Student: The target is a NIPSNAP domain-containing protein, with this sequence: MITCHLKYVIDPYQLPAFEAYGKLWIDLVNRMGGVHHGYFLPSEGANNIAYALFSFESLAAYEQYRTASQTDPECIAAFALAEQQRFILSYERSFLRPMLG

The starting nanobody is: QVQLQESGGGLVQAGGSLRLSCTTSGFTSGILILSWFRQAPGEEREFVGAIFTIADITYYADSVKGRFTISRDNAKNTFYLQMNSLKTEDTAVYYCAAYKSSSSRRSRTKSPFYWGQGTQVTVSS

Predicted structure:
Amino acid sequence: MITCHLKYVIDPYQLPAFEAYGKLWIDLVNRMGGVHHGYFLPSEGANNIAYALFSFESLAAYEQYRTASQTDPECIAAFALAEQQRFILSYERSFLRPMLG
Amino acid sequence: QVQLQESGGGLVQAGGSLRLSCTTSGFTSGILILSWFRQAPGEEREFVGAIFTIADITYYADSVKGRFTISRDNAKNTFYLQMNSLKTEDTAVYYCAAYKSSSSRRSRTKSPFYWGQGTQVTVSS
Repeated sequence: MITCHLKYVIDPYQLPAFEAYGKLWIDLVNRMGGVHHGYFLPSEGANNIAYALFSFESLAAYEQYRTASQTDPECIAAFALAEQQRFILSYERSFLRPMLG
Repeated sequence: QVQLQESGGGLVQAGGSLRLSCTTSGFTSGILILSWFRQAPGEEREFVGAIFTIADITYYADSVKGRFTISRDNAKNTFYLQMNSLKTEDTAVYYCAAYKSSSSRRSRTKSPFYWGQGTQVTVSS
């Protein structure tokens, strides 16, 4: 089991667009063999930092998901939303060993 | 029961215009993203464009940008794809698909989009 941790720097004036993007990716990751743990949106403190966490069986499974997502029409629609609206300014991706209790 | 029905397809000469309609029903919490896709014979399904309903923001594939426009009429529960300056390369079956955020994660293999049956658009030279 491997967990992908994403830290997003987002445009705070486009938070509703980022929220729709996040909801869509929760469903897409779950459909494509992962387990999405959710998005964590700005509340107190910085108004432009968000996180997401999702897991796959292995890095190989994650790689298969990434490859499949490049031709999946629903994933392409999600990518186009982010590309056109530019609500994600930057991100950091890390892969971690989960310890969930 | 969630349903999508496309209409307005047909035969048109290159340079002409068509407007497709996507009538929606059964979306009690509303649609977050309404997308248009197309599929030509022997090809994979291609993204055309979408509307993000919270702010009515539209976005398009590069191949149709400037020629196609997405709009909606909430009173009629209908979304439109206005296609102008049509080219023979636009010939395809056009599908609308709606994303509604799930309150449950029970069906992890199920597509998060609801798809219509498709409508044929044929552009002759």

All structures and effects on binding discussed here are computed, not measured.

Numbering each chain sequentially, what happens with Ser101Trp and Lys110Asp together in the binder's CDR3?

Tutor: Ser101 rests against target Lys23, and Lys110 grazes target Arg31. The pair is predicted to impair binding severely. The variant cannot be placed reliably on the target, so its contacts are unknown, and neither mutation can be blamed alone.

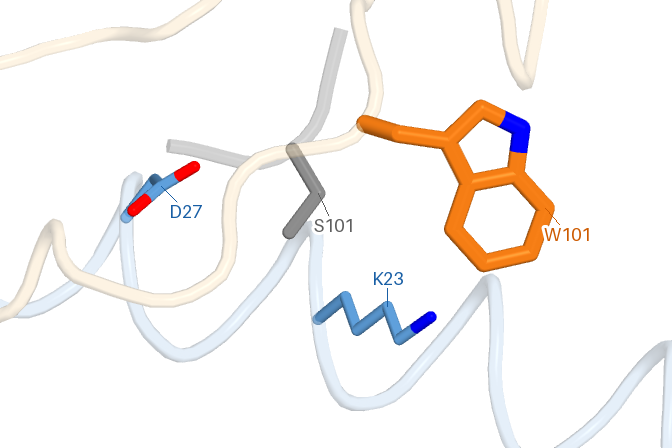
Ser101Trp is overlaid on the earlier pose near target Lys23 and Asp27, with the old side chain gray, the new one orange and target residues blue. Throughout, dashed lines are the polar contacts of just the one model drawn; the discussion ignores those that don't recur across predictions.

Student: What about Lys110Tyr by itself?

Tutor: This replaces only the lysine that grazes target Arg31. The predicted effect is strongly negative, again without a dependable binding geometry. So light a contact does not explain a loss this large.

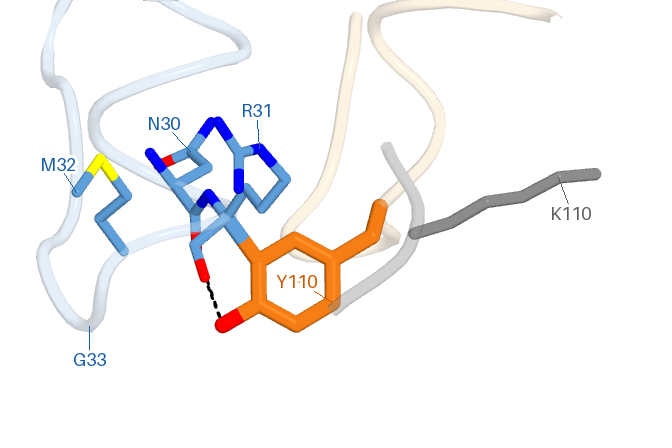
Lys110Tyr is shown with target Asn30, Arg31, Met32 and Gly33.

Student: How does Phe113Leu fare, further along CDR3?

Tutor: Phe113 lies against target Leu24 and Glu74. Leucine is computed to be highly unfavorable, and no trustworthy complex emerges. It is still hydrophobic, but may lack the reach and flat surface needed to cover both residues.

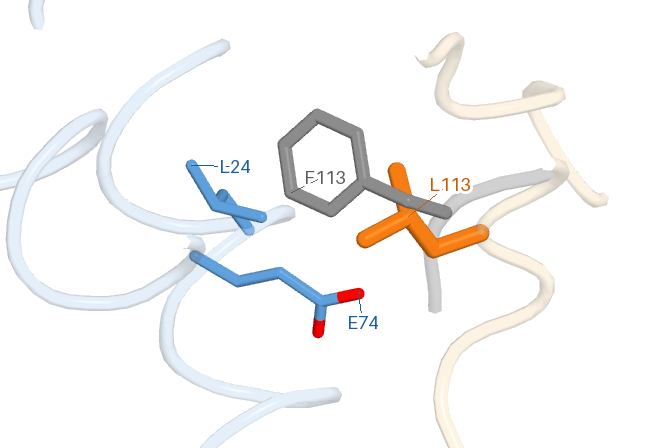
Phe113Leu is overlaid on the earlier pose beside target Leu24 and Glu74.

Student: And Thr109Gly, in the same loop?

Tutor: Thr109 makes only glancing contact with target Arg31. The modelled interface improves, and this variant becomes the current lead. Gly109 merely brushes target Asn30 and Arg31, so the benefit may come from backbone conformations that a branched threonine resists.

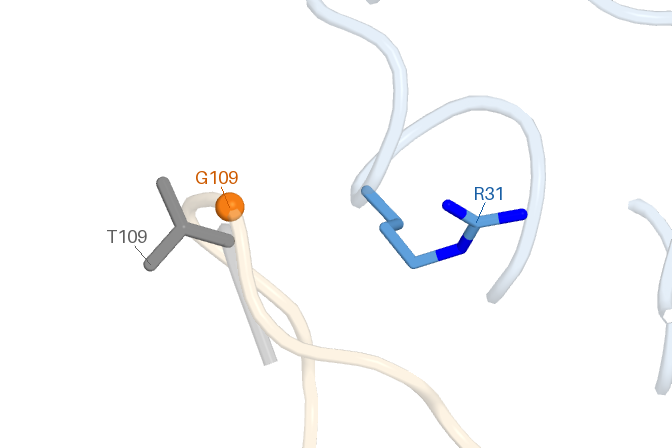
Thr109Gly is shown next to target Arg31.

Student: With Gly109 in place, what does Phe113Ile do?

Tutor: It removes the ring that meets target Leu24 and Glu74. There is a large predicted loss, and the binder's placement becomes uncertain. Leucine and isoleucine behave alike, suggesting that hydrophobicity alone is insufficient here.

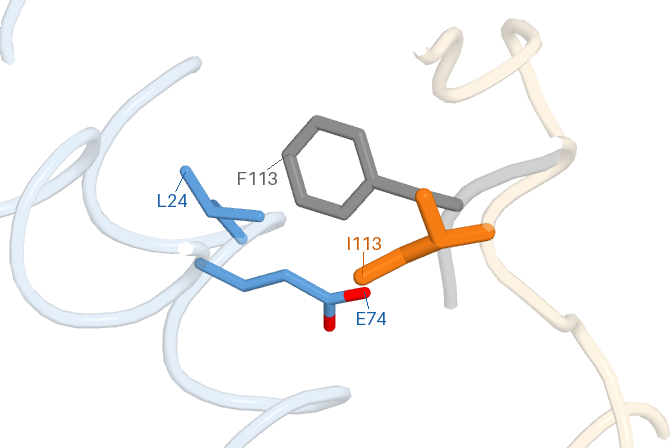
Phe113Ile is superimposed on the earlier pose with target Leu24 and Glu74.

Student: What about its neighbor, with Pro112Asn?

Tutor: Pro112 sits against target Asp27 and Leu28. The modelled interface deteriorates sharply. Asn112 hydrogen-bonds to Asp27, and the binder's Tyr60 backbone to target Gln84, but the Leu28 contact disappears. Binder Phe113 also leaves target Leu24, while binder Tyr99 and Trp115 lose hydrogen bonds to the target's Lys23 backbone and Glu74, respectively. Proline's rigidity probably organizes this whole stretch.

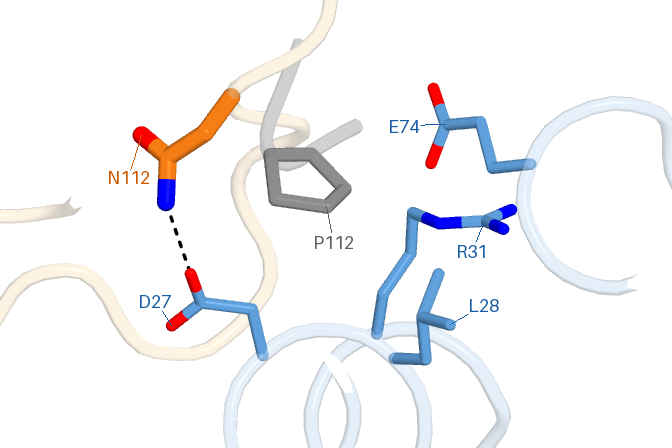
Pro112Asn is shown among target Asp27, Leu28, Arg31 and Glu74.

Student: What happens with Ala55Asn in CDR2?

Tutor: Ala55 has no consistent contact with the target. The mutation brings a large predicted gain and joins the current lead. Asn55 hydrogen-bonds to target Gln85, although binder Trp115 loses its bond to target Glu74. The longer side chain plausibly helps by offering an amide to a glutamine that alanine cannot engage.

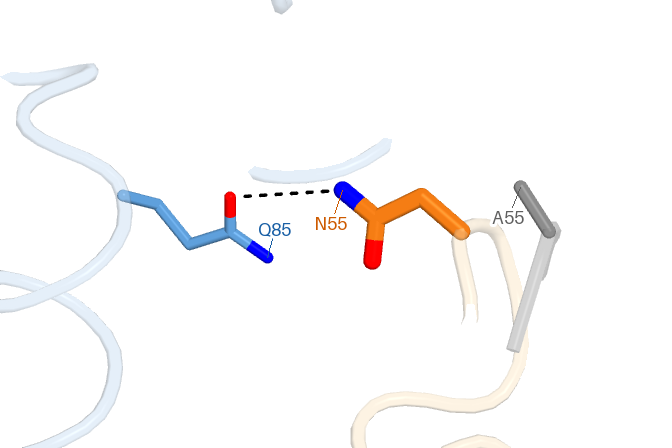
Ala55Asn is shown with target Gln85.

Student: And Ile57Thr, close by?

Tutor: Ile57 leans on target Gln84 and Gln85. Threonine is predicted to impair binding. It hydrogen-bonds to Gln85, and binder Trp115 regains its bond to target Glu74, but the isoleucine's packing goes, as does that of binder Tyr99 against target Lys23. A hydrogen bond that must compete with water may not repay the lost packing.

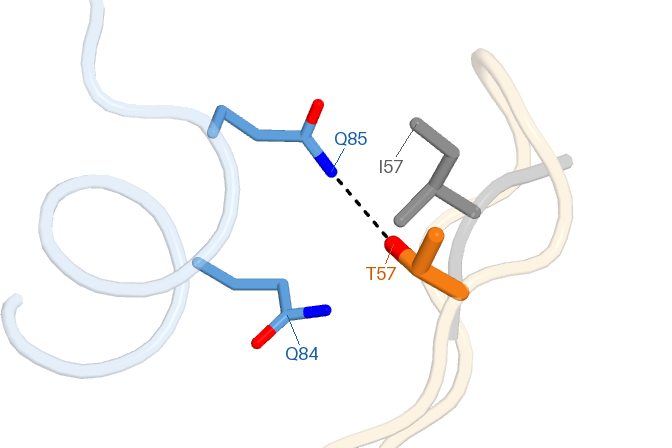
Ile57Thr appears beside target Gln84 and Gln85.

Student: What does Ile54Ala do in that loop?

Tutor: Ile54 contacts target Pro16. Predicted binding is essentially unchanged, so the current lead stays. Alanine makes no lasting target contact, which suggests that touching Pro16 contributes little.

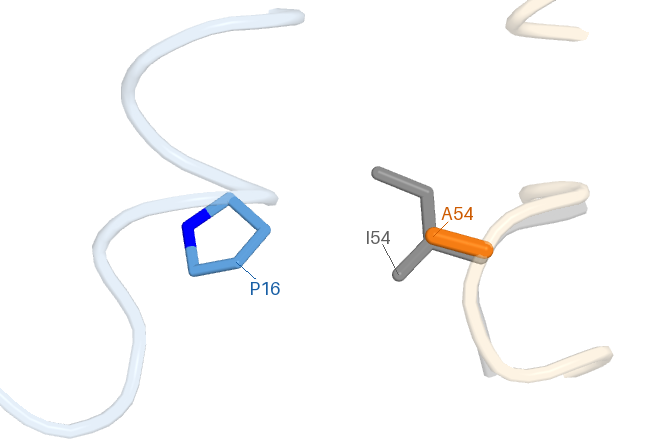
Ile54Ala is shown near target Pro16.

Student: Back in CDR3, how do Ser104Tyr and Lys110Tyr fare together?

Tutor: Ser104 has no regular partner on the target, while Lys110 skims target Arg31. The combination is computed to be unfavorable. Tyr104 finds no partner either and Tyr110 only skims Arg31, though binder Trp115 recovers its bond to target Glu74. The earlier result makes Tyr110 a suspect, but this variant cannot separate the two mutations.

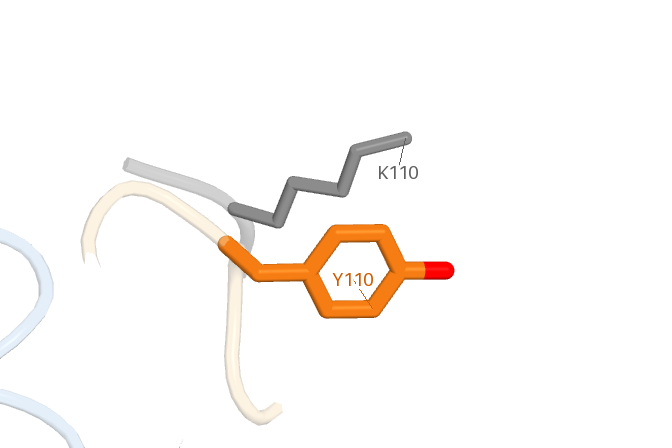
Lys110Tyr is shown with no target residue close enough to draw.

Student: What about Arg105Leu?

Tutor: Arg105, also in CDR3, does not steadily engage the target. The predicted effect is strongly negative. Yet Leu105 meets target Ile26 and His37, and its backbone hydrogen-bonds to target Asn30. Binder Ser102 and Ser107 add bonds to target Asp27 and Asn30, respectively. These contacts do not explain the loss, though they might require a costly rearrangement of the loop.

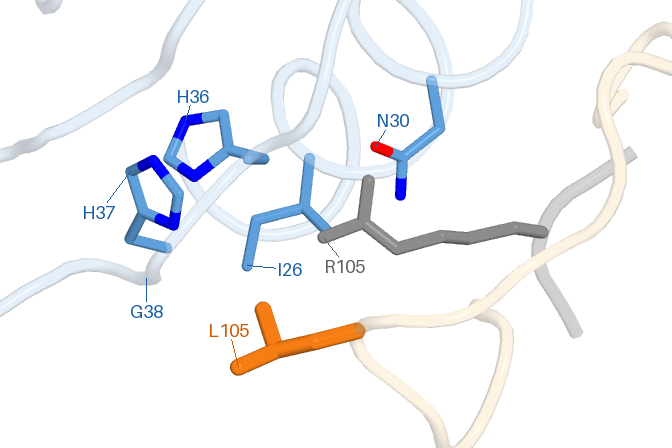
Arg105Leu is shown near target Ile26, Asn30 and His37, with the old binder overlaid on the new pose.

Student: How does Tyr59Leu in CDR2 compare?

Tutor: Tyr59 covers Ala80, Leu81 and Gln84 on a target helix. The result is a predicted loss. Leucine reaches the same residues, binder Arg45 meets target Pro73, and the binder's Tyr60 backbone bonds to Gln84, but binder Asn55 loses its bond to target Gln85. A broad ring probably fits this helix face better than a smaller, branched side chain.

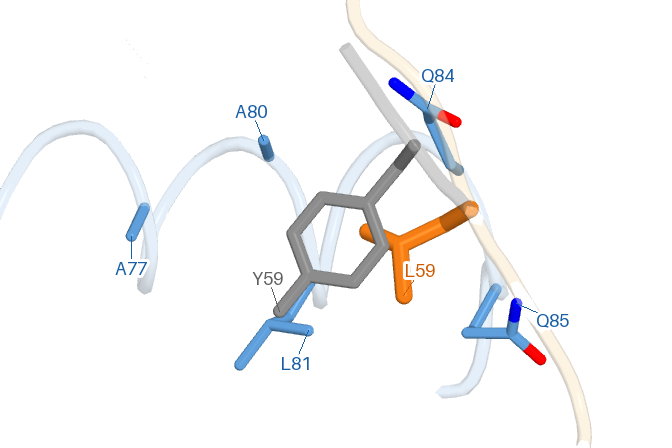
Tyr59Leu is shown against target Ala77, Ala80, Leu81, Gln84 and Gln85.

Student: And Thr58Leu, next door?

Tutor: Thr58 has only marginal contact with target Gln84. The modelled interface deteriorates greatly. Leucine's contact is just as marginal. Elsewhere, binder Pro112 and Trp115 gain contacts with target Glu74, and binder Tyr99 loses its packing against target Lys23. These shifts give no clear explanation, but threonine may support the local backbone shape.

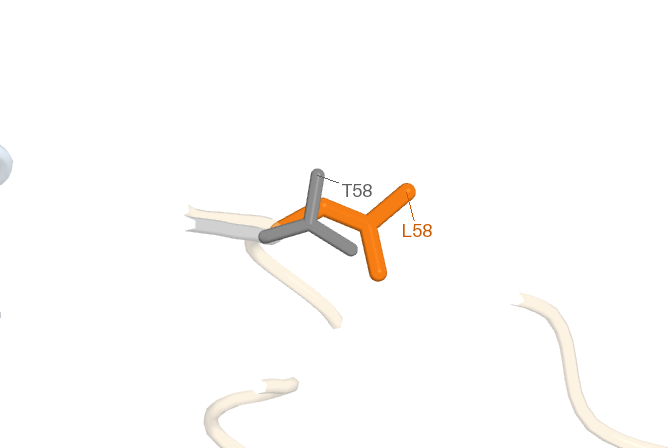
Thr58Leu is shown without target residues, as none lies near enough.

Student: What happens with Phe52Leu?

Tutor: Phe52, in CDR2, touches target Ala17, Ala20 and Leu81. Leucine is predicted to improve binding and is carried into the current lead. It keeps the Ala17 and Leu81 contacts. Binder Leu32 now meets target Lys23, while binder Lys65 and the Tyr60 backbone engage target Gln84. The smaller side chain may let the surfaces settle together, even though binder Asn55 gives up its bond to target Gln85.

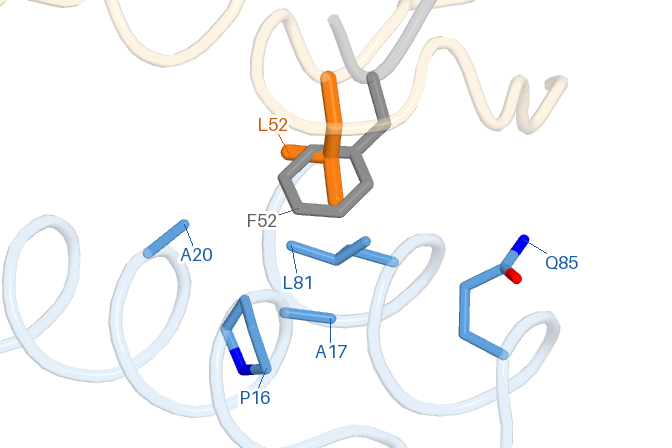
Phe52Leu is shown among target Pro16, Ala17, Ala20, Leu81 and Gln85.

Student: What does Phe113Tyr do?

Tutor: The phenylalanine still lies against target Leu24 and Glu74. The predicted effect is neutral, and the mutation is not kept. Tyrosine preserves both contacts, and binder Ser107 gains packing and a hydrogen bond with target Asp27. Set beside leucine and isoleucine, this points to the aromatic ring as the feature that matters.

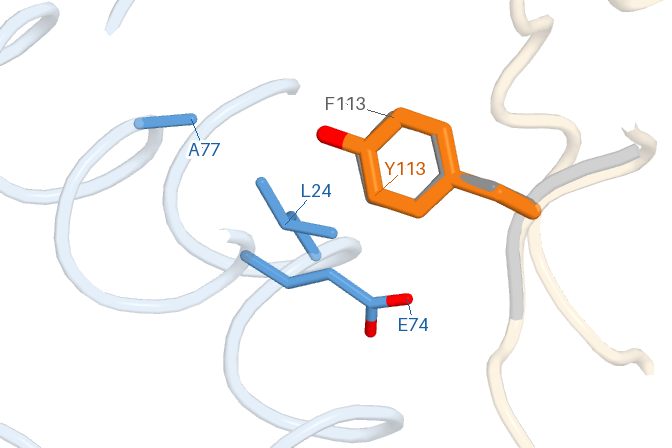
Phe113Tyr appears with target Leu24, Glu74 and Ala77.

Student: And Lys110Gln?

Tutor: Lys110 lightly touches target Arg31. Computed binding stays about level, so lysine remains. Glutamine touches Arg31 just as lightly. The positive charge seems dispensable, and this position may simply accommodate a flexible polar chain better than a bulky ring.

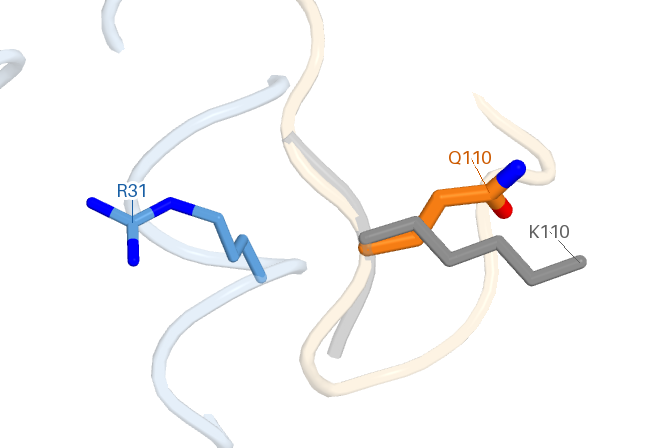
Lys110Gln is shown beside target Arg31.

Student: How about Ser102Tyr in CDR3?

Tutor: Ser102 has no persistent target contact. The modelled interface is about as good as before, and the current lead is retained. Tyrosine only brushes target Asp27, probably burying too little surface to matter.

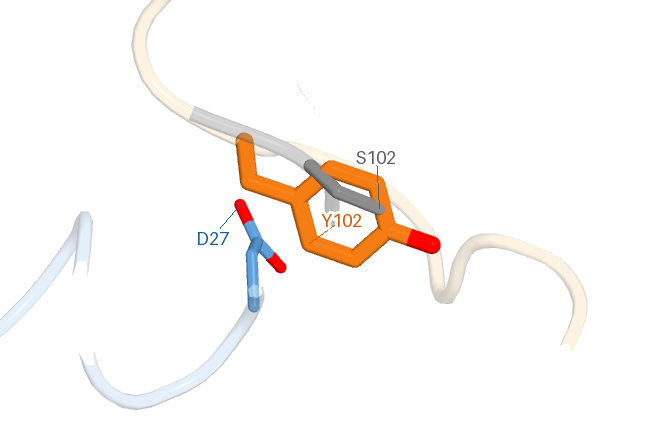
Ser102Tyr is shown near target Asp27.

Student: What happens when Ile57Gly and Tyr59Trp are combined in CDR2?

Tutor: In the current lead, Ile57 rests on target Gln85, and Tyr59 on target Ala80, Leu81 and Gln84. The pair is computed to be favorable, and both are carried forward. Trp59 keeps the tyrosine's contacts and adds a hydrogen bond to the backbone of target Ala77, while Gly57 scarcely reaches Gln85. Binder Phe47 and Leu52 lose contact with Ala80 and Leu81, respectively. Glycine may make room for the larger ring, but neither mutation can be credited separately.

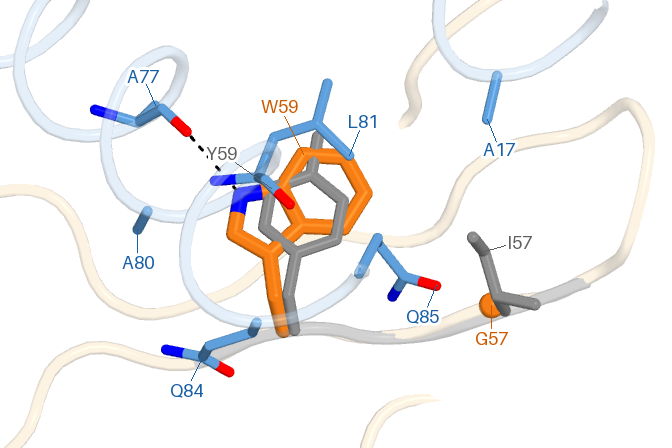
Tyr59Trp and Ile57Gly are shown with target Ala17, Ala77, Ala80, Leu81, Gln84 and Gln85.

Student: And Ile54Tyr?

Tutor: Ile54 still sits against target Pro16. There is no appreciable predicted change, so isoleucine stays. Tyrosine reaches target Pro16 and Ala17, and binder Leu52 regains target Leu81, but binder Leu32 loses target Lys23. With alanine also neutral, this position appears indifferent to size.

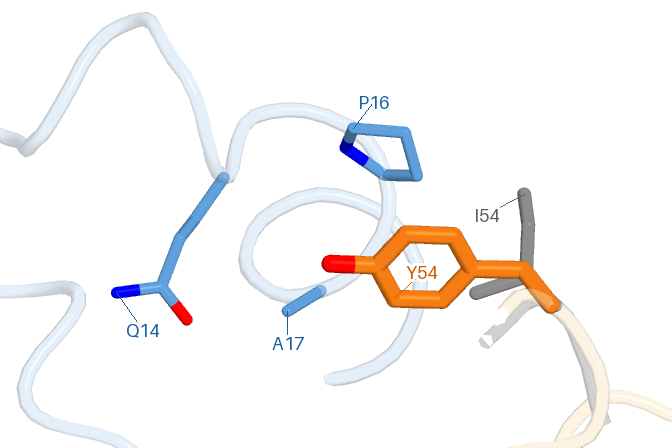
Ile54Tyr is shown alongside target Gln14, Pro16 and Ala17.

Student: Which design ranks highest overall?

Tutor: The one carrying Phe52Leu, Ala55Asn, Ile57Gly, Tyr59Trp and Thr109Gly. Its interface is modelled with confidence, and it is predicted to bind far better than the start.

Its sequence is: QVQLQESGGGLVQAGGSLRLSCTTSGFTSGILILSWFRQAPGEEREFVGAILTINDGTWYADSVKGRFTISRDNAKNTFYLQMNSLKTEDTAVYYCAAYKSSSSRRSRGKSPFYWGQGTQVTVSS

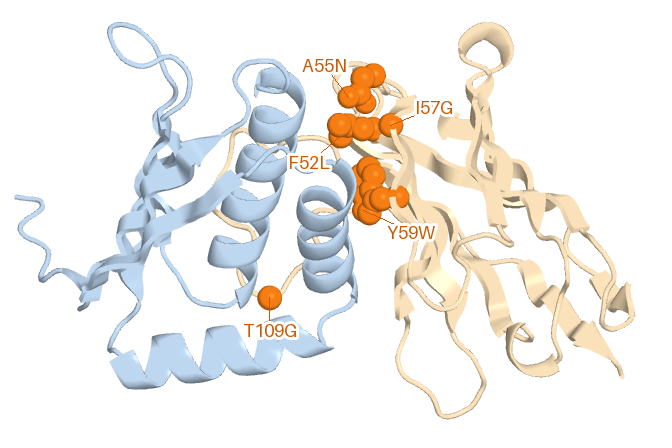
The whole final complex is shown with the target pale blue, the binder pale orange and side chains that differ from the start as orange spheres.

Student: So what does this target want from a binder?

Tutor: The predictions favor close packing against its helices, supported by hydrogen bonds. In CDR3, that means proline at 112 against target Asp27 and Leu28, phenylalanine or tyrosine at 113 against target Leu24 and Glu74, and glycine at 109, whose backbone bonds to that of target Arg31 in the final model. Binder Tyr99 engages target Lys23, Leu24 and Asp27, binder Ser111 bonds to Glu74, and framework Phe37 and Phe47 cover target Pro73, Glu74, Ile76 and Ala77, though no variant tests these binder positions.

In CDR2, the predictions favor a broad aromatic at 59 over target Ala80, Leu81 and Gln84, with tryptophan paired with glycine at 57 ranking best. They also favor leucine at 52 near target Ala17, and asparagine at 55, although its bond to target Gln85 does not persist in the final model. Binder positions 54 and 102 tolerate the changes tried.

The predictions argue against leucine or isoleucine at 113, asparagine at 112, tyrosine at 110, threonine at 57, and leucine at 58, 59 or 105. Several of those variants add contacts or alter residues that hardly meet the target, so a mutation is best judged by its modelled effect on the whole interface.